The target is a bacterial RelE/ParE family toxin from a type II toxin-antitoxin system.

Target sequence: MVFIESSRFSDRRRRYLDDDAFRSLQNLILMHPEQGRLIRGGRGLRKIRFAPSGRGKSGAFRVIYYLAVGESIIYLLDLYSKSDKDDLTPDEIKALAALIKP

Starting nanobody, numbered sequentially along its chain: QVQLVESGGGLVQAGDSLRLSCAASGRTFIVTSYGWFRQAPGKERERVASIRRRSGNTDYADSVKGRFTISRDNAKRTLYLQMNTLKPEDTAVYYCAAVDDDNGLYWGQGTQVTVSS

Predicted complex (target, then binder):
Amino acid sequence: MVFIESSRFSDRRRRYLDDDAFRSLQNLILMHPEQGRLIRGGRGLRKIRFAPSGRGKSGAFRVIYYLAVGESIIYLLDLYSKSDKDDLTPDEIKALAALIKP
Amino acid sequence: QVQLVESGGGLVQAGDSLRLSCAASGRTFIVTSYGWFRQAPGKERERVASIRRRSGNTDYADSVKGRFTISRDNAKRTLYLQMNTLKPEDTAVYYCAAVDDDNGLYWGQGTQVTVSS
Repeated sequence: MVFIESSRFSDRRRRYLDDDAFRSLQNLILMHPEQGRLIRGGRGLRKIRFAPSGRGKSGAFRVIYYLAVGESIIYLLDLYSKSDKDDLTPDEIKALAALIKP
Repeated sequence: QVQLVESGGGLVQAGDSLRLSCAASGRTFIVTSYGWFRQAPGKERERVASIRRRSGNTDYADSVKGRFTISRDNAKRTLYLQMNTLKPEDTAVYYCAAVDDDNGLYWGQGTQVTVSS
């Protein structure tokens, strides 16, 4: 299973997650790659909540990803803090889905 | 917190079978899924198998499908990995893992499995 990052995800990951936290996120997704909730209108995009170790619920992030089952690839598309944003707009979802072109 | 302790690792020959166990304890946390990961020297940790607590749904890495079986004994609060037809490339430290209802990921200390040709 291979992880591929969008430029938006990479920029935000470097800002918000150290290497250990990022590795923990990857292993969380790998536990059950289909565990993230399917986003309505997201054309297969999934959302999962992630809290780095020791930060509790208030330090949680939302991660948007796509599982390419036939290719054994997970595309990491976006990362945001719940304190900054509650949810993606329909236009944001559409833009992220366009990166995959299922 | 969930505490995880692995056992059953060892040195075996290619073609042999081995059964790993993981004892889970902790009364204050709800576990939603369990899994086994492994890490060979110089490689990243990879997921081997997982099982959802409520549904019992399992998932396997392609490299172990048909050879490994994850199972859980609810009465003993024990997770198992039955490893059949072992290959030298299965050599790694095997880690028990659990995910709680907040998506917190917990690890055991690991147990070494070495498969000689």

All structures and changes in binding described here are computed predictions, not laboratory measurements.

The nanobody mutant Ile51Pro/Asp102Val ranks far worse than the starting design, which remains the incumbent. Asp102, in CDR3, forms a salt bridge with target Arg49 that valine cannot make. Ile51, in CDR2, only grazes target His32, but proline removes a backbone NH and could distort the strand. The mutant has no reliable predicted pose, so the two effects cannot be told apart.

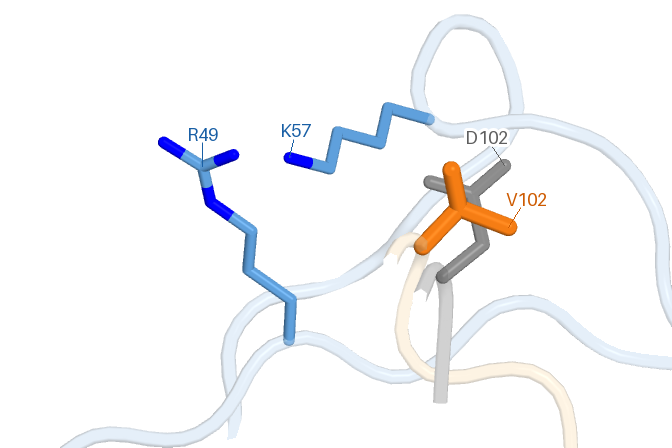
Asp102Val near target Arg49 and Lys57, with the old side chain in gray, the new one in orange and target residues in blue. Here and below, any dashes link polar atoms that lie close in one sampled model; a bond that most other predictions lack is treated as absent in the text.

Gly104His/Leu105Ile, both in CDR3, leaves predicted affinity about the same and is not kept. Isoleucine rests against target Asn27 as leucine does. His104 brushes target Ala51 and Pro52, where glycine has no steady partner. One contact is preserved and only marginal ones are added, which fits the level result.

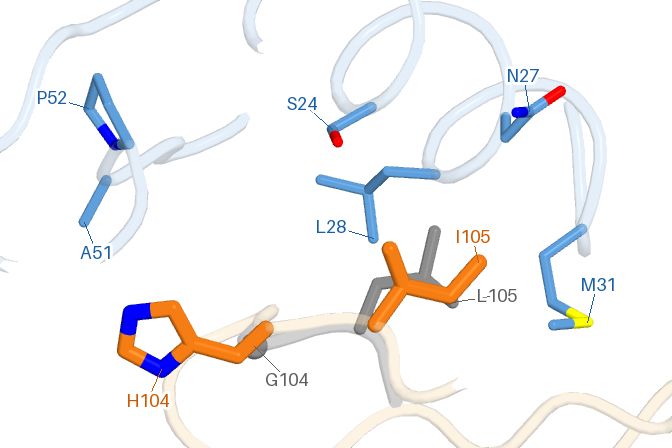
Leu105Ile and Gly104His with target Asn27, Leu28, Met31, Ala51 and Pro52.

With Ser33Ala/Gly35Ile in CDR1, predicted affinity is far lower. Both original residues lightly touch target Met31, and Ser33 also grazes target His32. The mutant cannot be placed with confidence. A branched isoleucine may not fit the space a glycine occupies, and alanine gives up a hydroxyl, but neither change is tested alone.

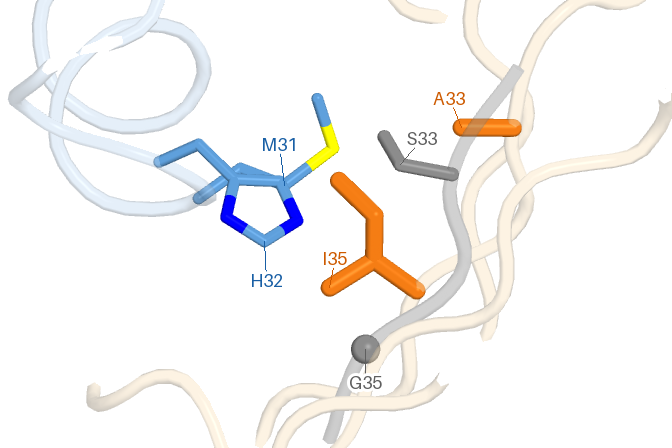
Ser33Ala and Gly35Ile beside target Met31 and His32.

Arg52Glu/Asp102Glu/Asn103Ile/Leu105Met ranks worse. In the incumbent, CDR2 Arg52 lies against target His32 and Gln35, while CDR3 Asn103 touches target Leu28 and hydrogen-bonds to the backbone of target Arg49. Isoleucine has no side-chain amide to offer, and Glu52 reverses a charge. The other two substitutions are chemically milder, but without a dependable pose none can be singled out.

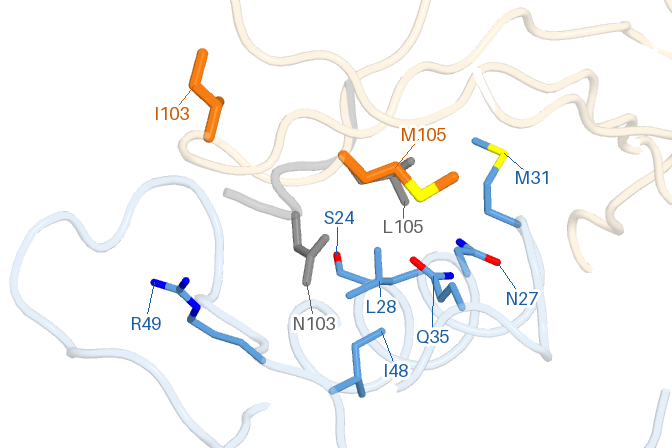
Leu105Met and Asn103Ile among target Asn27, Leu28, Met31, Ile48 and Arg49.

Arg52Asp/Leu105Ser gives a far lower predicted affinity. Both side chains become shorter, so Asp52 may fall short of target His32 and Gln35, and Ser105 offers less surface to target Asn27 than leucine does. Lost packing is a plausible cause, although the modelled complex is too uncertain to show it.

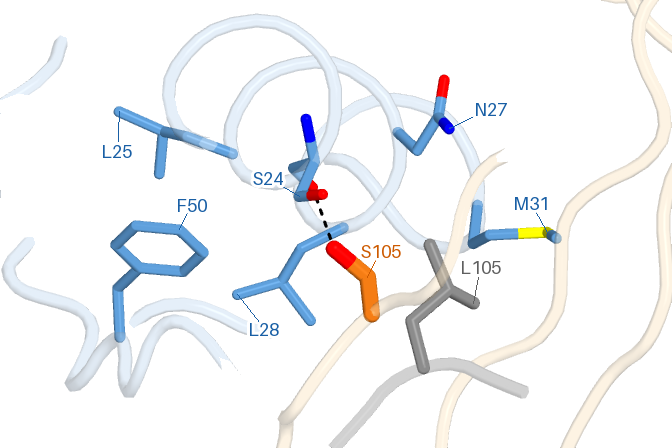
Leu105Ser with nearby target residues, including Ser24, Asn27, Leu28 and Met31.

The mutant Asn57Pro/Asp59Ser/Asp102Ser/Leu105Ile ranks worse than the incumbent. In CDR2, positions 57 and 59 lose their faint contacts with target His32 and Pro33, respectively. Ser102 gives up the salt bridge to target Arg49 and merely skims target Ala51, Gly56 and Lys57. Ile105 still meets target Asn27 and adds target Ser24, so the cost more likely lies among the other three substitutions.

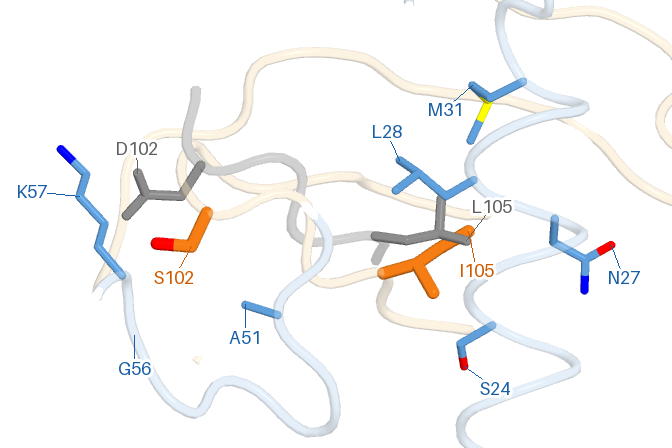
Leu105Ile and Asp102Ser with target Ser24, Asn27, Ala51, Gly56 and Lys57.

Ser50Asn/Arg52Pro/Asp102Leu/Leu105Trp ranks about level with the incumbent, which stays. The pose shifts. In CDR2, Asn50 hydrogen-bonds to the backbone of target Leu30 and Met31, whereas Ser50 bonds to the Met31 backbone and to target His32. Pro52 retains contact with that histidine, and Trp105 spreads from target Asn27 onto Leu28 and Met31. Binder Ser33 gains packing and a hydrogen bond with target Met31, and binder Asn103 reaches target Ile48. These gains may be offset by the loss of the salt bridge at 102 and of the contact between framework Trp107 and target Asn27.

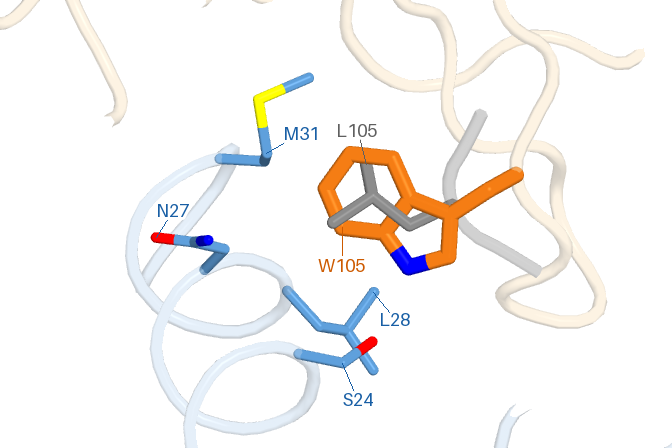
Leu105Trp against target Ser24, Asn27, Leu28 and Met31.

Val99Leu makes little difference to predicted affinity and is not adopted. This CDR3 valine sits against Leu28 and Met31 on the target helix. Leucine keeps only the methionine contact, while binder Ser33 gains a hydrogen bond to target His32. The site appears to accept a larger hydrophobic residue, here with no net benefit.

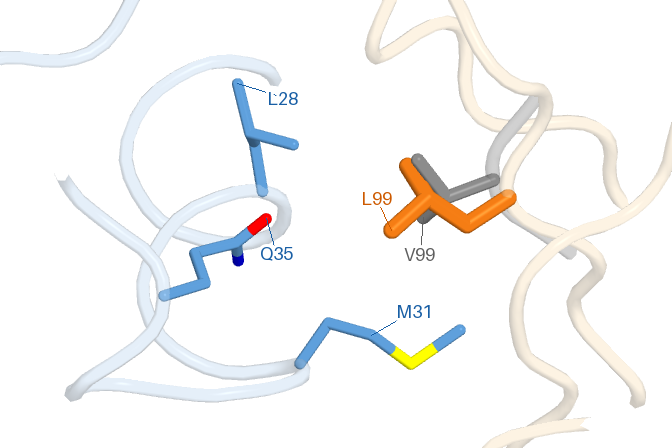
Val99Leu near target Leu28, Met31 and Gln35.

For Ser33Leu/Ser50Ala/Ile51Leu/Ala97Asn, the ranking is far worse. Alanine removes the Ser50 hydroxyl, at a position that hydrogen-bonds to target His32 and the Met31 backbone. Leu33 adds bulk, and Asn97 in CDR3 adds a polar group, both where small residues just reach target Met31. Any of these could disturb the patch, and no trustworthy pose emerges to decide among them.

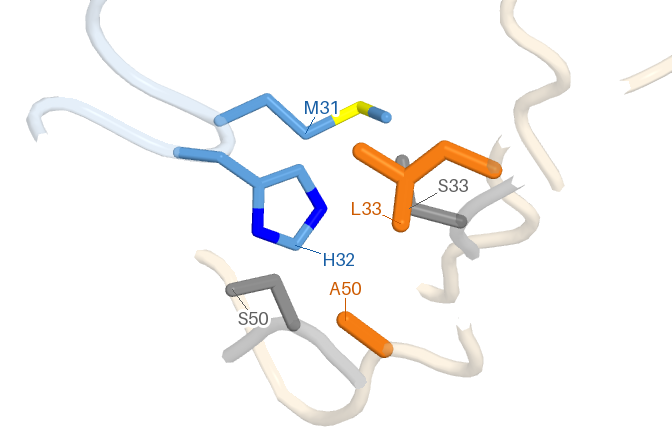
Ser33Leu and Ser50Ala next to target Met31 and His32.

Arg52Tyr/Gly104His ranks better and becomes the incumbent. Tyr52 drops arginine's contact with target Gln35 but stays against target His32, whose imidazole is a reasonable partner for an aromatic ring. His104 now rests on target Gly56, where glycine had no steady contact. Gly104His brought no gain alongside Leu105Ile, which hints that the tyrosine matters, but the improvement can only be assigned to the pair.

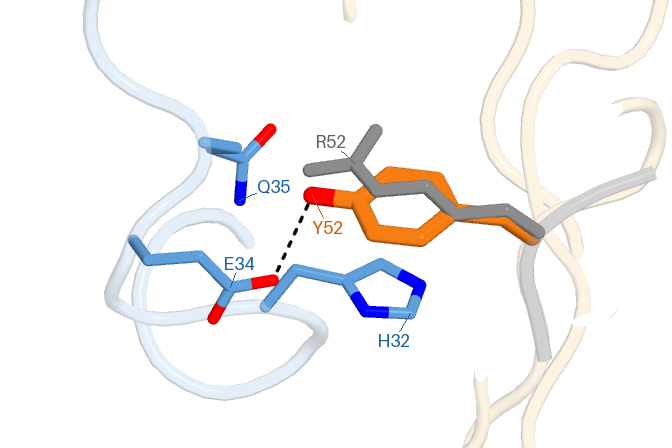
Arg52Tyr with target His32, Glu34 and Gln35.

Predicted affinity is higher with Asp101Tyr, and this CDR3 substitution is carried forward. Asp101 hydrogen-bonds through its backbone to target Arg49, whereas Tyr101 has no consistent target contact in this model. The gain belongs to this one substitution, but the contacts do not explain it.

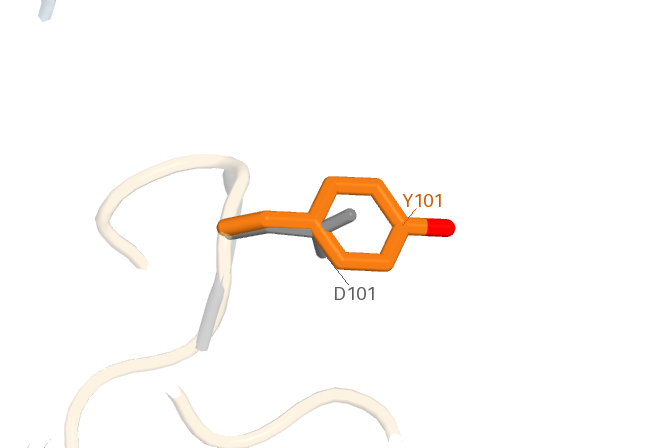
Asp101Tyr, with no target residue close enough to be drawn.

Ile51Gln ranks far worse than the new incumbent. Both isoleucine and glutamine make only glancing contact with target His32, so the interface offers no explanation. This position usually faces a nanobody's core, and in this sequence a polar side chain may alter how the neighbouring Ser50 and Tyr52 are presented.

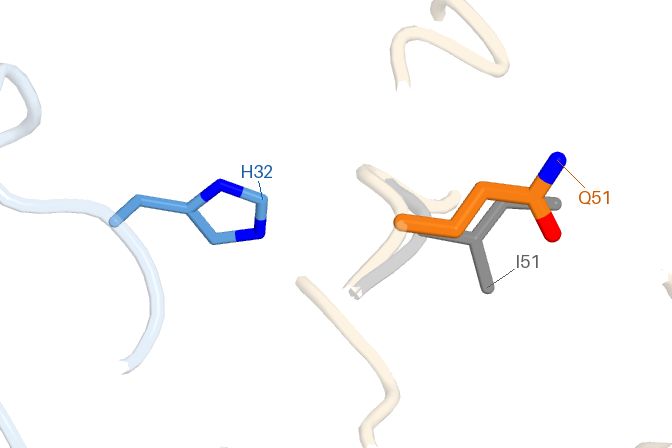
Ile51Gln near target His32.

Ser50Asp lowers predicted affinity sharply. Serine fits against target Met31 and His32 and hydrogen-bonds to both. Aspartate is larger and charged, and its carboxylate cannot donate a hydrogen bond to a backbone carbonyl. The mutant yields no reliable pose, but since the similarly sized asparagine was accommodated in an earlier combination, charge or the missing donor seems a likelier cause than size.

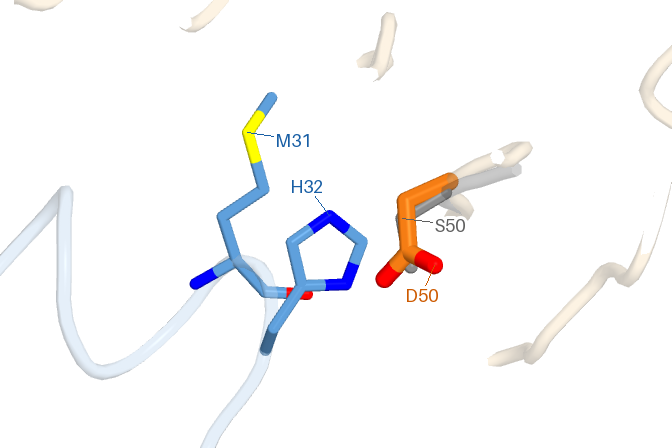
Ser50Asp beside target Met31 and His32.

The combination Ser33Asp/Tyr34Phe/Asp102Ser/Asn103Leu ranks far worse. In the incumbent, Ser33 lies against target His32, and Tyr34 just reaches target Met31. The mutant puts a charge beside that patch and also replaces Asp102 and Asn103, which engage target Arg49 by a salt bridge and a hydrogen bond. Its placement is uncertain, and the damage could come from either region.

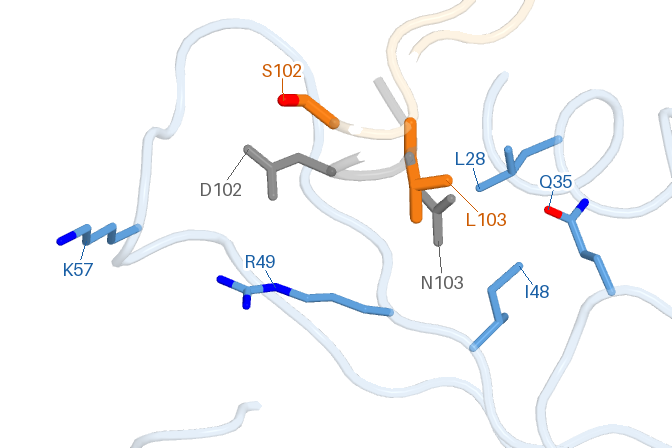
Asn103Leu and Asp102Ser with target Leu28, Ile48, Arg49 and Lys57.

With Ser33Ala/Tyr34His/Gly35Asn/His104Leu, predicted affinity is far lower. Three consecutive CDR1 residues near target Met31 and His32 change together, along with His104, which in this incumbent leans on target Gly54. No convincing complex is predicted. Both mutants that pair Ser33Ala with a larger residue at 35 fare badly, consistent with crowding or a need for the serine hydroxyl.

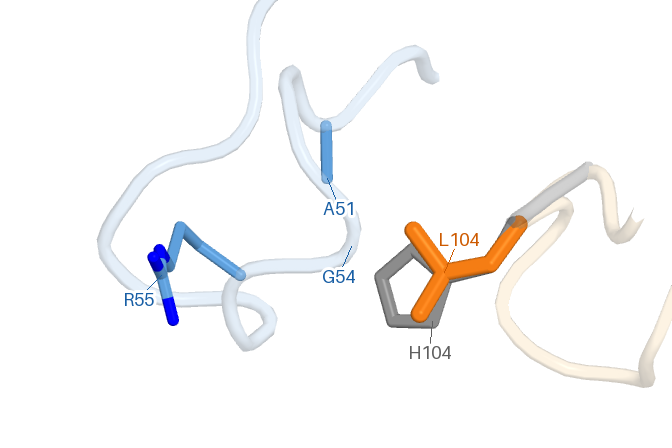
His104Leu laid onto the incumbent's pose, near target Ala51, Gly54 and Arg55.

Ile51Asn/Val99Ile ranks far worse. Ile99 keeps valine's contacts with target Leu28 and Met31, while Asn51 loses the slight contact with target His32. Elsewhere, binder Ser33 no longer packs against that histidine, binder Ser50 loses its hydrogen bond to it, and framework Arg47 leaves target Leu30. The pattern suggests a disturbance around CDR2, though neither substitution is isolated.

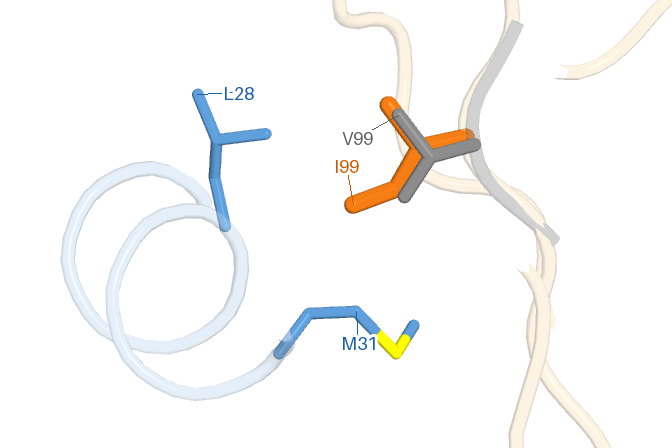
Val99Ile against target Leu28 and Met31.

Ile30Ser/Ile51Gln/Arg53Lys/Val99Met has a higher predicted affinity and becomes the incumbent. Met99 contacts target Leu28 and Met31 as valine did, and binder Leu105 now reaches Met31 too, so the flexible methionine may improve packing over the helix. Binder positions 30 and 53 have no steady target contact before or after, and position 51 still only grazes target His32. Ile51Gln was very costly alone, so its companions apparently offset or remove that cost. The contacts do not reveal which one is responsible.

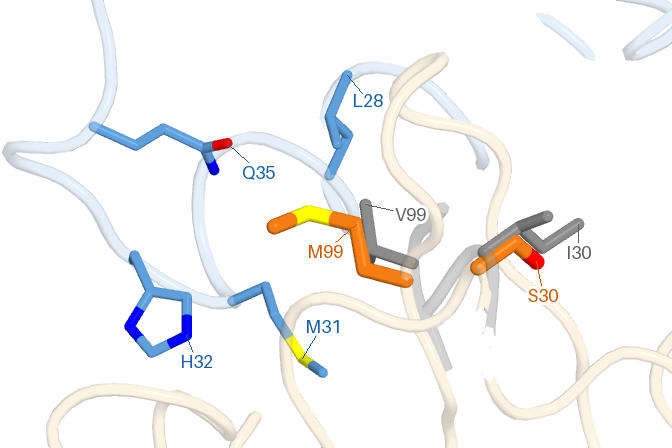
Val99Met and Ile30Ser with target Leu28, Met31, His32 and Gln35.

This last incumbent is the best design overall and ranks far better than the start. It carries Ile30Ser/Ile51Gln/Arg52Tyr/Arg53Lys/Val99Met/Asp101Tyr/Gly104His, and its interface is predicted with confidence.

Final sequence: QVQLVESGGGLVQAGDSLRLSCAASGRTFSVTSYGWFRQAPGKERERVASQYKRSGNTDYADSVKGRFTISRDNAKRTLYLQMNTLKPEDTAVYYCAAMDYDNHLYWGQGTQVTVSS

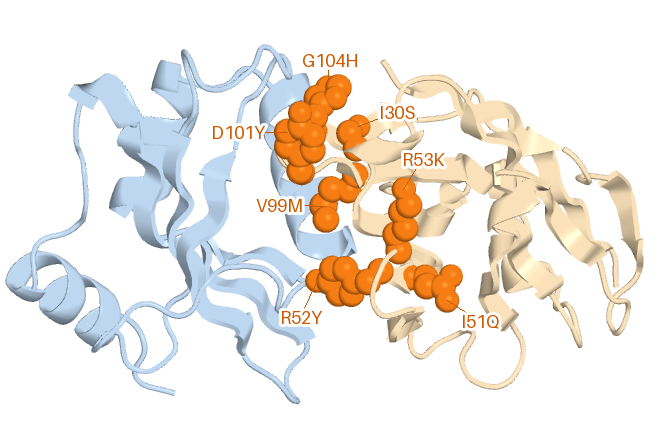
The whole final complex, with the target in pale blue, the binder in pale orange and side chains that differ from the start as orange spheres.

The predictions favor a binder that covers the target helix at Asn27, Leu28 and Met31 with hydrophobic and aromatic side chains. Met99 and Leu105 do this from CDR3, and Phe37 and Trp107 from the framework. Positions 99 and 105 appear to tolerate some other sizeable hydrophobic residues. The framework also contributes Arg47 against target Leu30, and Glu44 in a salt bridge with target Arg23.

Around target Met31 and His32, the favored arrangement is small, neutral hydrogen-bonding residues at binder positions 33 and 50, glycine at 35 and tyrosine at 52, the last adopted together with His104. Target Arg49 is held by hydrogen bonds from binder Asn103 and the backbone of binder Tyr101, the latter evident in the final model. The Asp102 salt bridge is not among the final contacts and may be dispensable.

The clearest substitution to avoid is aspartate at binder position 50. Acidic residues at 52, bulk or charge at 33, larger residues at 35 and aliphatic replacements for Asn103 also look unfavorable, though only on evidence from combined mutants. Positions with little direct contact matter too: tyrosine is favored over aspartate at 101, and glutamine at 51 ranks well only in the company of Ser30, Lys53 and Met99.